# Minibinder design against Imm1 from Micromonospora pisi

The target was Imm1, the immunity protein of a predicted polymorphic toxin system from Micromonospora pisi.

Target sequence (possibly a single domain): MSYVMTNPNMTDIPLADPEHGLTEFDEHIHLFMPFGGQGQSLWFSPEPGAEPELRVDIDIAADRAALNWLADDTYAVELPPGPPIRVQWATDAPVVDVPGETARVSVDTARRAVRAYLSTGGRPGGLEWVAEEPDVGLD

Starting binder: SPAIFDYLSEDEQREWDALMAEPGALSPGDVVMFAQVAELVKNEEQAEILLAALRRWVARRKALQ

The predicted pose of the binder on its target:
């Protein structure tokens, strides 16, 4: 039984071990950069056909990612909120705007979190995780 | 023929075709992905980058068989 990474092409990639998983992660997030791409969305699950547990939306140029623990819809926090990040895995793919309130980690931190998930099967440790804040600005 | 072939030698074109068709190596999604990126190639440097990536992709997937 192996963890699975899923990409926007809906391709499920069985991951043999954490180091293989990081190689797949690195290859996917960088593949399109020389060809005008703007990052990647990736999902991780505990086995083929299972519901995803961790989602990563990563913008390489901004050095920012949203790490979403899907079971409780929490987001990892390292950096202050910034502008929305843009994710587009190829120039002919839809642009995904990700709120700056959720894109709160660096690319390096996202990579370490993916390693931690693949090593433990749980929500990555060593990070603060917060729920998306209710919209209180309407007052 | 794909846009990348404008920038690859005949030997490299044959290598590309062989890698794309390697039995059991690439998923259908991988094939679509590389075909899409191959159409974005605009120069020899980009072509060599993508061919190198395809080599790594196939080698990694075969190592898991």
């Amino acid at each position: 039984m192996s963890y699975v990474m899923t990409n926007p092409n809906m391709t499920d990639i069985p991951l043999a071990d954490p180091e293989h998983g990081l190689t797949e992660f690195d290859e996917h997030i960088h593949l399109f950069m020389p060809f005008g791409g703007q990052g990647q969305s990736l999902w991780f699950s505990p086995e083929p056909g299972a519901e995803p547990e961790l989602r990563v939306d990563i913008d390489i140029a901004a050095d920012r990612a949203a790490l979403n623990w899907l079971a409780d819809d929490t987001y990892a926090v390292e950096l202050p909120p910034g502008p929305p990040i843009r994710v587009q895995w190829a120039t002919d793919a839809p642009v995904v705007d990700v709120p700056g309130e959720t894109a709160r980690v660096s690319v390096d931190t996202a990579r370490r979190a993916v390693r931690a998930y693949l090593s433990t099967g749980g929500r990555p440790g060593g990070l603060e995780w917060v729920a998306e804040e209710p919209d209180v600005g309407l007052d | 023929s794909p846009a990348i072939f404008d920038y690859l030698s005949e030997d490299e074109q044959r290598e590309w075709d062989a890698l794309m068709a390697e039995p059991g190596a690439l998923s259908p999604g991988d094939v679509v992905m590389f075909a899409q990126v191959a159409e974005l190639v605009k120069n020899e440097e980009q072509a060599e980058i993508l061919l190198a990536a395809l080599r790594r992709w196939v080698a990694r997937r075969k190592a898991l068989q």

All structures and binding effects described here were predicted by computation, and none was measured in a laboratory.

(1) The first mutant combined V37P and R60A. In the starting binder, Val37 on helix 3 rested against target Phe32 and Phe35, while Arg60 on helix 4 lay along target Thr23, Glu24 and Glu27, forming a salt bridge with Glu24. Predicted binding was much weaker. Pro37 still touched both phenylalanines, but Ala60 had no stable contact, and binder Ile49 left Phe35. Either the missing salt bridge or proline's strain on the helix could have been responsible.

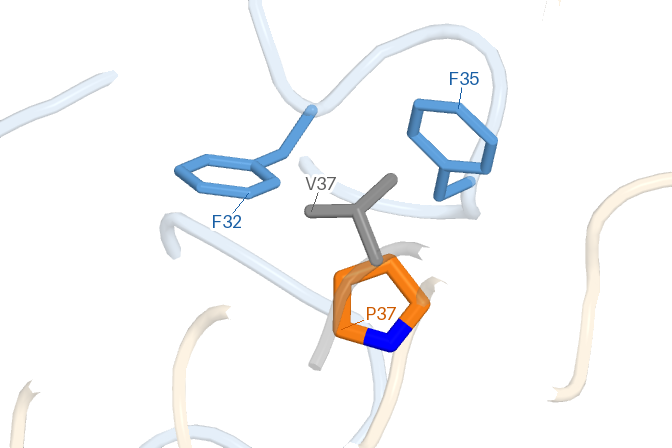
V37P beside target Phe32 and Phe35, with the old side chain gray, the new one orange and target residues blue. Here and below, any dashes link polar atoms that lie close in one sampled model; some don't hold up in repeat predictions, and the text doesn't count them.

(2) Q46A and R60I replaced Gln46, which hydrogen-bonded to the backbone of target Pro34 and touched Phe35, and Arg60, the partner of target Glu24. By the model, this mutant was far less likely to bind. No reliable bound arrangement emerged, perhaps because two polar anchors on helix 4 went at once.

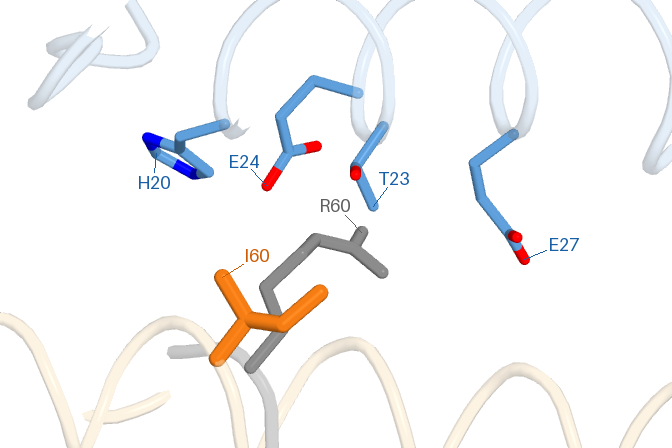
R60I with target His20, Thr23, Glu24 and Glu27.

(3) Q36V and L50F changed Gln36, which leaned on target Trp89, and Leu50, which sat against target Phe35. The model made binding much less likely and could not place the binder with confidence. There were thus no new contacts to interpret, although a larger ring may have crowded Phe35.

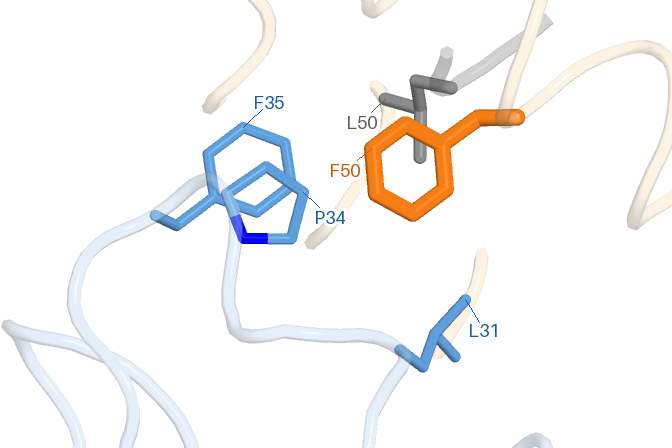
L50F with target Leu31, Pro34 and Phe35.

(4) The single swap A53V enlarged a helix 4 residue that only grazed target Leu31. Predicted affinity fell sharply. Val53 merely brushed target Glu27 and Leu31, while binder Trp57 lost its packing against Leu31 and Arg60 its packing against Glu27. The branched side chain probably disturbed its neighbours while adding little itself.

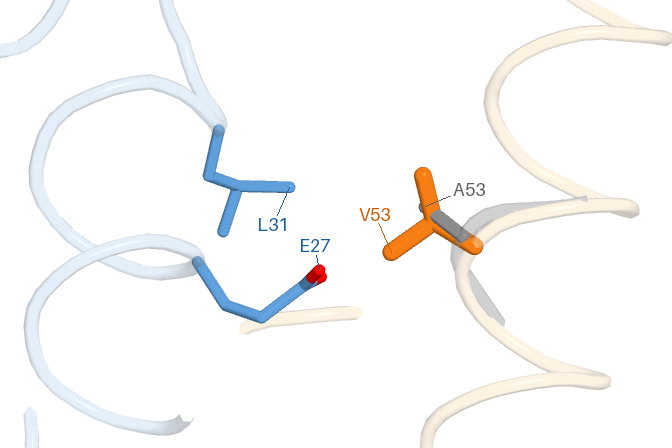
A53V with target Glu27 and Leu31.

(5) Q46D and I49K altered two residues touching target Phe35, with Gln46 also bonded to the Pro34 backbone. The modelled interaction got much weaker. Asp46 stayed against Phe35 without the hydrogen bond, and Lys49 found no lasting partner. Charged groups likely made poor surroundings for the aromatic ring, and aspartate lacks glutamine's hydrogen-bond donor.

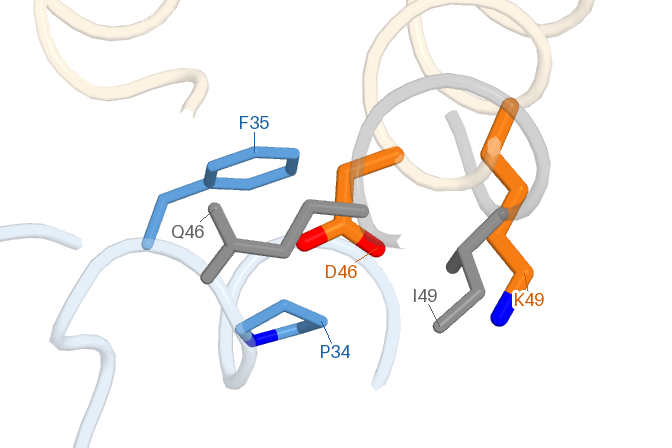
Q46D and I49K with target Pro34 and Phe35.

(6) L50I and R60H replaced the leucine against target Phe35 and the arginine paired with target Glu24. The mutant was expected to be a far weaker binder. Ile50 touched target Leu31 and Phe35, while His60 met target Ile13 and hydrogen-bonded to Glu24. Binder Asp30, Trp57 and Leu64 reached target Thr11, Phe32 and Pro14, respectively, but Trp57 left Glu27 and Leu31, and binder Ile49 left Phe35. The binder seemed to have shifted into a poorer fit.

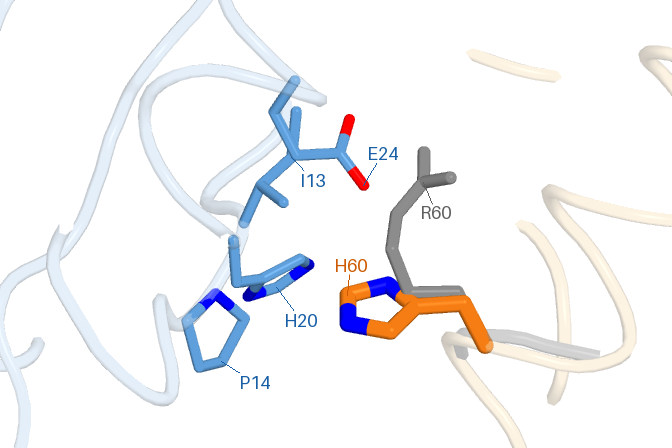
R60H with target Ile13, Pro14, His20 and Glu24, the old binder overlaid on the new pose.

(7) F34N exchanged a helix 3 ring lying on target Leu31 for a small amide. Predicted affinity fell steeply. Asn34 held no contact, and binder Trp57 and Arg60 stopped packing against target Glu27. Binder Met33 gained target Asn7 and Asn9, and Leu40 gained target Thr91, but these apparently could not replace the hydrophobic cover over Leu31.

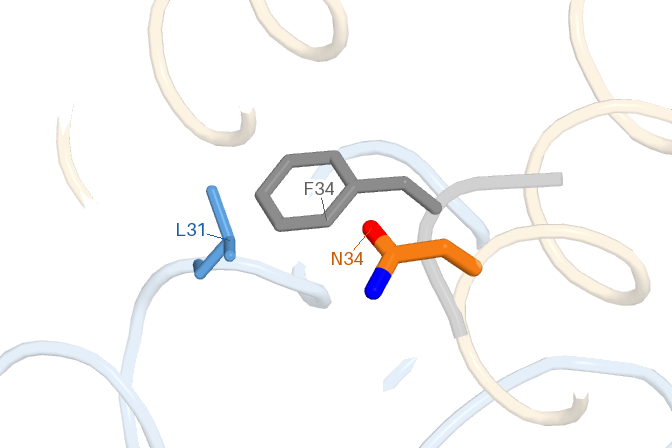
F34N with target Leu31.

(8) G29N added a side chain on helix 3 where glycine had skimmed target Asn9 and Thr11. Predicted binding was weaker. Asn29 made only glancing contact with target Asn9, Met10 and Thr11, which left the decline unexplained.

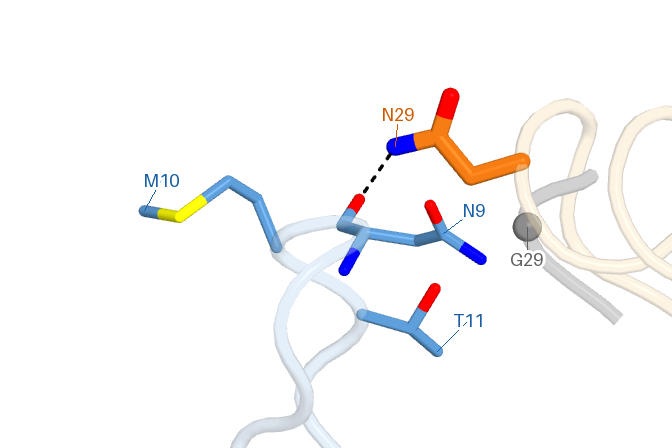
G29N with target Asn9, Met10 and Thr11.

(9) V32F and R61K changed Val32, in faint contact with target Asn9, and Arg61, which formed a salt bridge with target Glu24. The modelled interaction got weaker. Neither new residue engaged the target steadily, though binder Leu40 picked up target Thr91. The shorter lysine may have been unable to maintain the bridge, but the two effects were not separated.

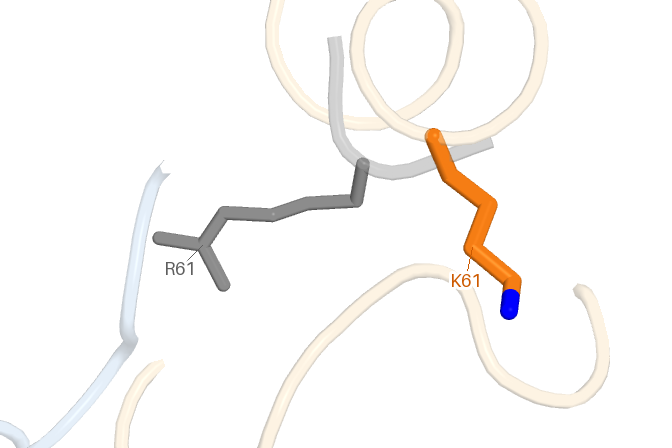
R61K, with the old binder overlaid on the new pose and no target residue near enough to draw.

(10) L40V and L64V shortened two leucines, which touched target Phe35 and His20, respectively. A large fall in predicted affinity followed. Val40 had no stable contact, and Val64 lay against target Pro14 instead of His20. Valine was probably too short to reach the original partners.

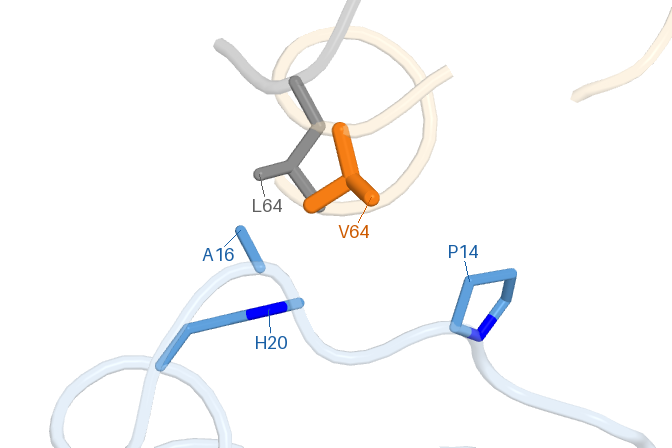
L64V with target Pro14, Ala16 and His20.

(11) V32F, at the valine that grazed target Asn9, was paired with I49A, at an isoleucine flanking target Phe35. Predicted binding was far weaker. The binder's new Phe32 scarcely reached Asn9, and Ala49 held no contact. Lost packing around Phe35 was a plausible cause, though V32F was never tested alone.

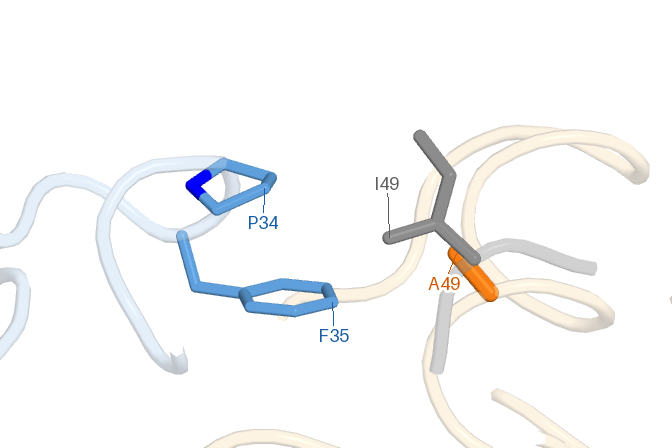
I49A with target Pro34 and Phe35.

(12) Q36K and V37I changed neighbours on helix 3, Gln36 against target Trp89 and Val37 against target Phe32 and Phe35. Predicted affinity rose, and this mutant became the parent. Lys36 kept Trp89 and added a hydrogen bond to target Asn9, while Ile37 kept both phenylalanines and also reached target Leu31. Fuller hydrophobic packing, the new polar contact or both may have helped.

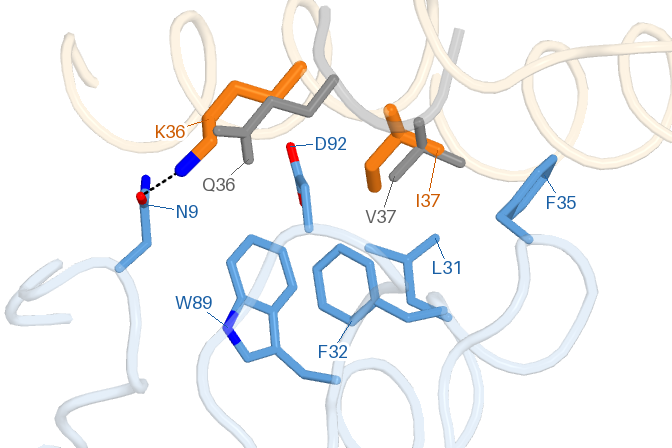
V37I and Q36K with target Asn9, Leu31, Phe32, Phe35, Trp89 and Asp92.

(13) On the new parent, A53V and R60K replaced the alanine near target Leu31 and the arginine spanning target Thr23, Glu24 and Glu27. The result was expected to be a much weaker binder. Val53 settled against Leu31, and Lys60 formed salt bridges with both glutamates. However, binder Ile37, Val41 and Leu64 lost target Leu31, Phe35 and His20, respectively. As in mutant 4, bulk at position 53 may have cost contacts elsewhere.

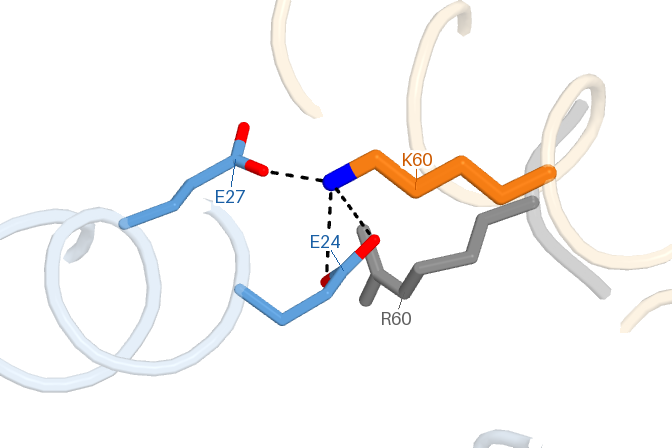
R60K with target Glu24 and Glu27, the old binder overlaid on the new pose.

(14) K36R and A53Q changed the lysine contacting target Asn9 and Trp89 and the alanine grazing target Leu31. The modelled interaction weakened greatly. Arg36 bonded to and lay against Asn9 but left Trp89, Gln53 met Leu31, and binder Arg60 gained a salt bridge with target Glu27. These contacts did not readily explain so large a drop, though losing Trp89 or crowding at position 53 could have contributed.

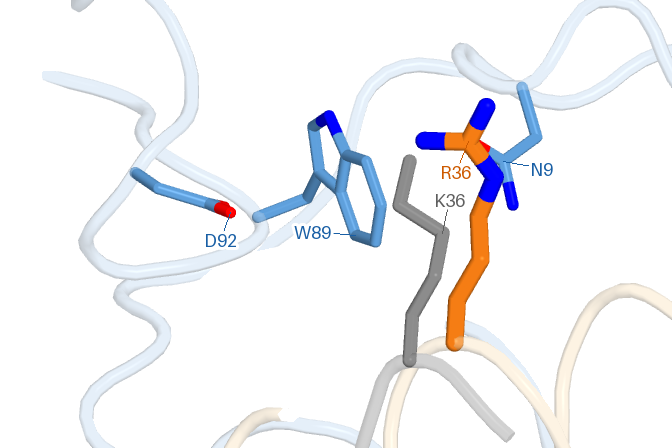
K36R with target Asn9, Trp89 and Asp92.

(15) M33V and L64E replaced Met33, which covered target Leu31 and Phe32, and Leu64, which touched target His20. Predicted affinity fell. Val33 contacted target Asn9 and Phe32 but not Leu31, and Glu64 hydrogen-bonded to His20 while sitting near target Glu24. Charge repulsion or the loss of methionine's reach may have outweighed the gains, which included binder Phe34 against Leu31 and a salt bridge from Lys36 to target Asp92.

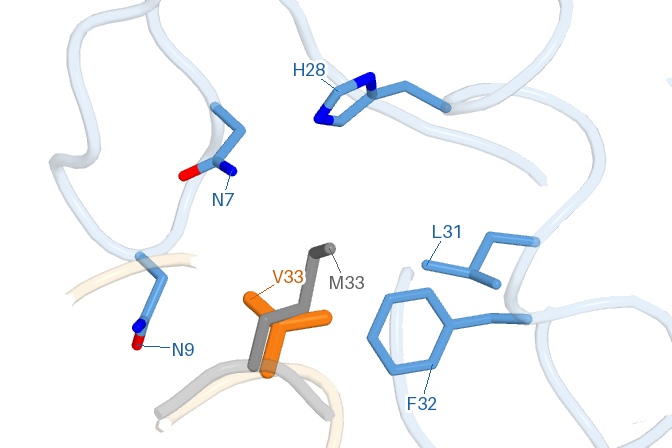
M33V with target Asn7, Asn9, His28, Leu31 and Phe32.

(16) L64H alone changed the leucine resting on target His20. Predicted binding was stronger, and the swap was kept. His64 remained against His20, and binder Lys36 gained a salt bridge with target Asp92. Histidine may have suited this polar edge by preserving the contact that valine lost, without glutamate's negative charge. How it favored the distant bridge was unclear.

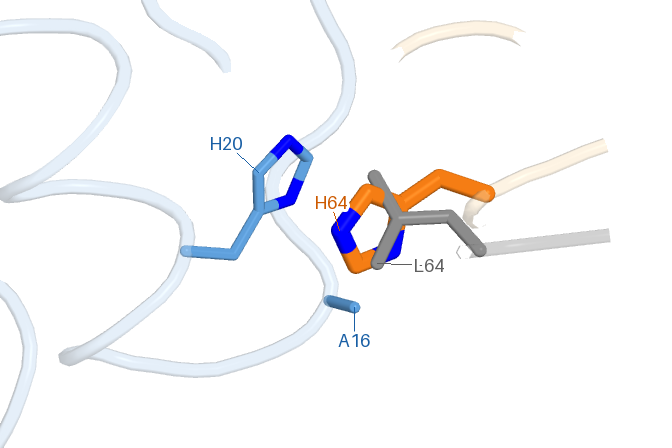
L64H with target Ala16 and His20.

The best design was mutant 16, carrying Q36K, V37I and L64H. It was expected to be a far stronger binder than the start, and its interface was modelled with confidence. In the final complex, Lys36 engaged target Asp92 rather than Asn9 and Trp89.

Final binder: SPAIFDYLSEDEQREWDALMAEPGALSPGDVVMFAKIAELVKNEEQAEILLAALRRWVARRKAHQ

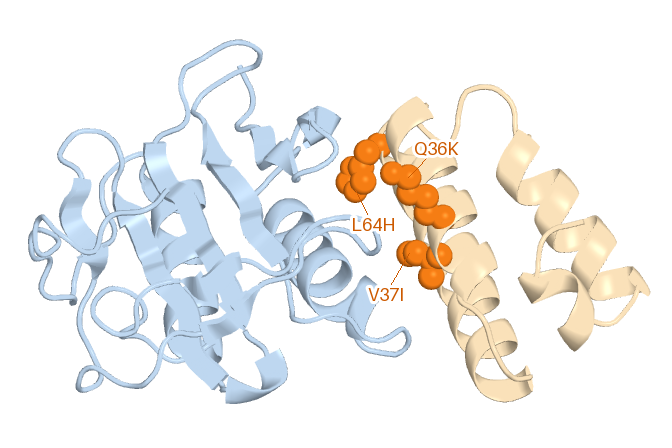
The final complex, with the target pale blue, the binder pale orange and side chains that differ from the start as orange spheres.

The predictions favored hydrophobic cover over target Leu31, Phe32 and Phe35. Binder Met33, Phe34, Ile37 and Trp57 covered Leu31, with Met33 and Ile37 also on Phe32. Binder Ile37, Leu40, Val41, Ile49 and Leu50 surrounded Phe35, and the Gln46 amide bonded to the backbone of target Pro34.

Around this core, they favored positive side chains facing the target's acids: Arg60 and Arg61 for Glu24, Arg56 for Glu27, and Lys36 for Asp92. Histidine was preferred at binder position 64, against target His20.

They disfavored mutants that shortened the core side chains or made them polar, replaced Arg60 or Arg61, enlarged Gly29 or Ala53, put proline in helix 3, or placed an acid near target Glu24. Among those swaps, only A53V, F34N and G29N were tested alone, so the other cautions rested on paired changes.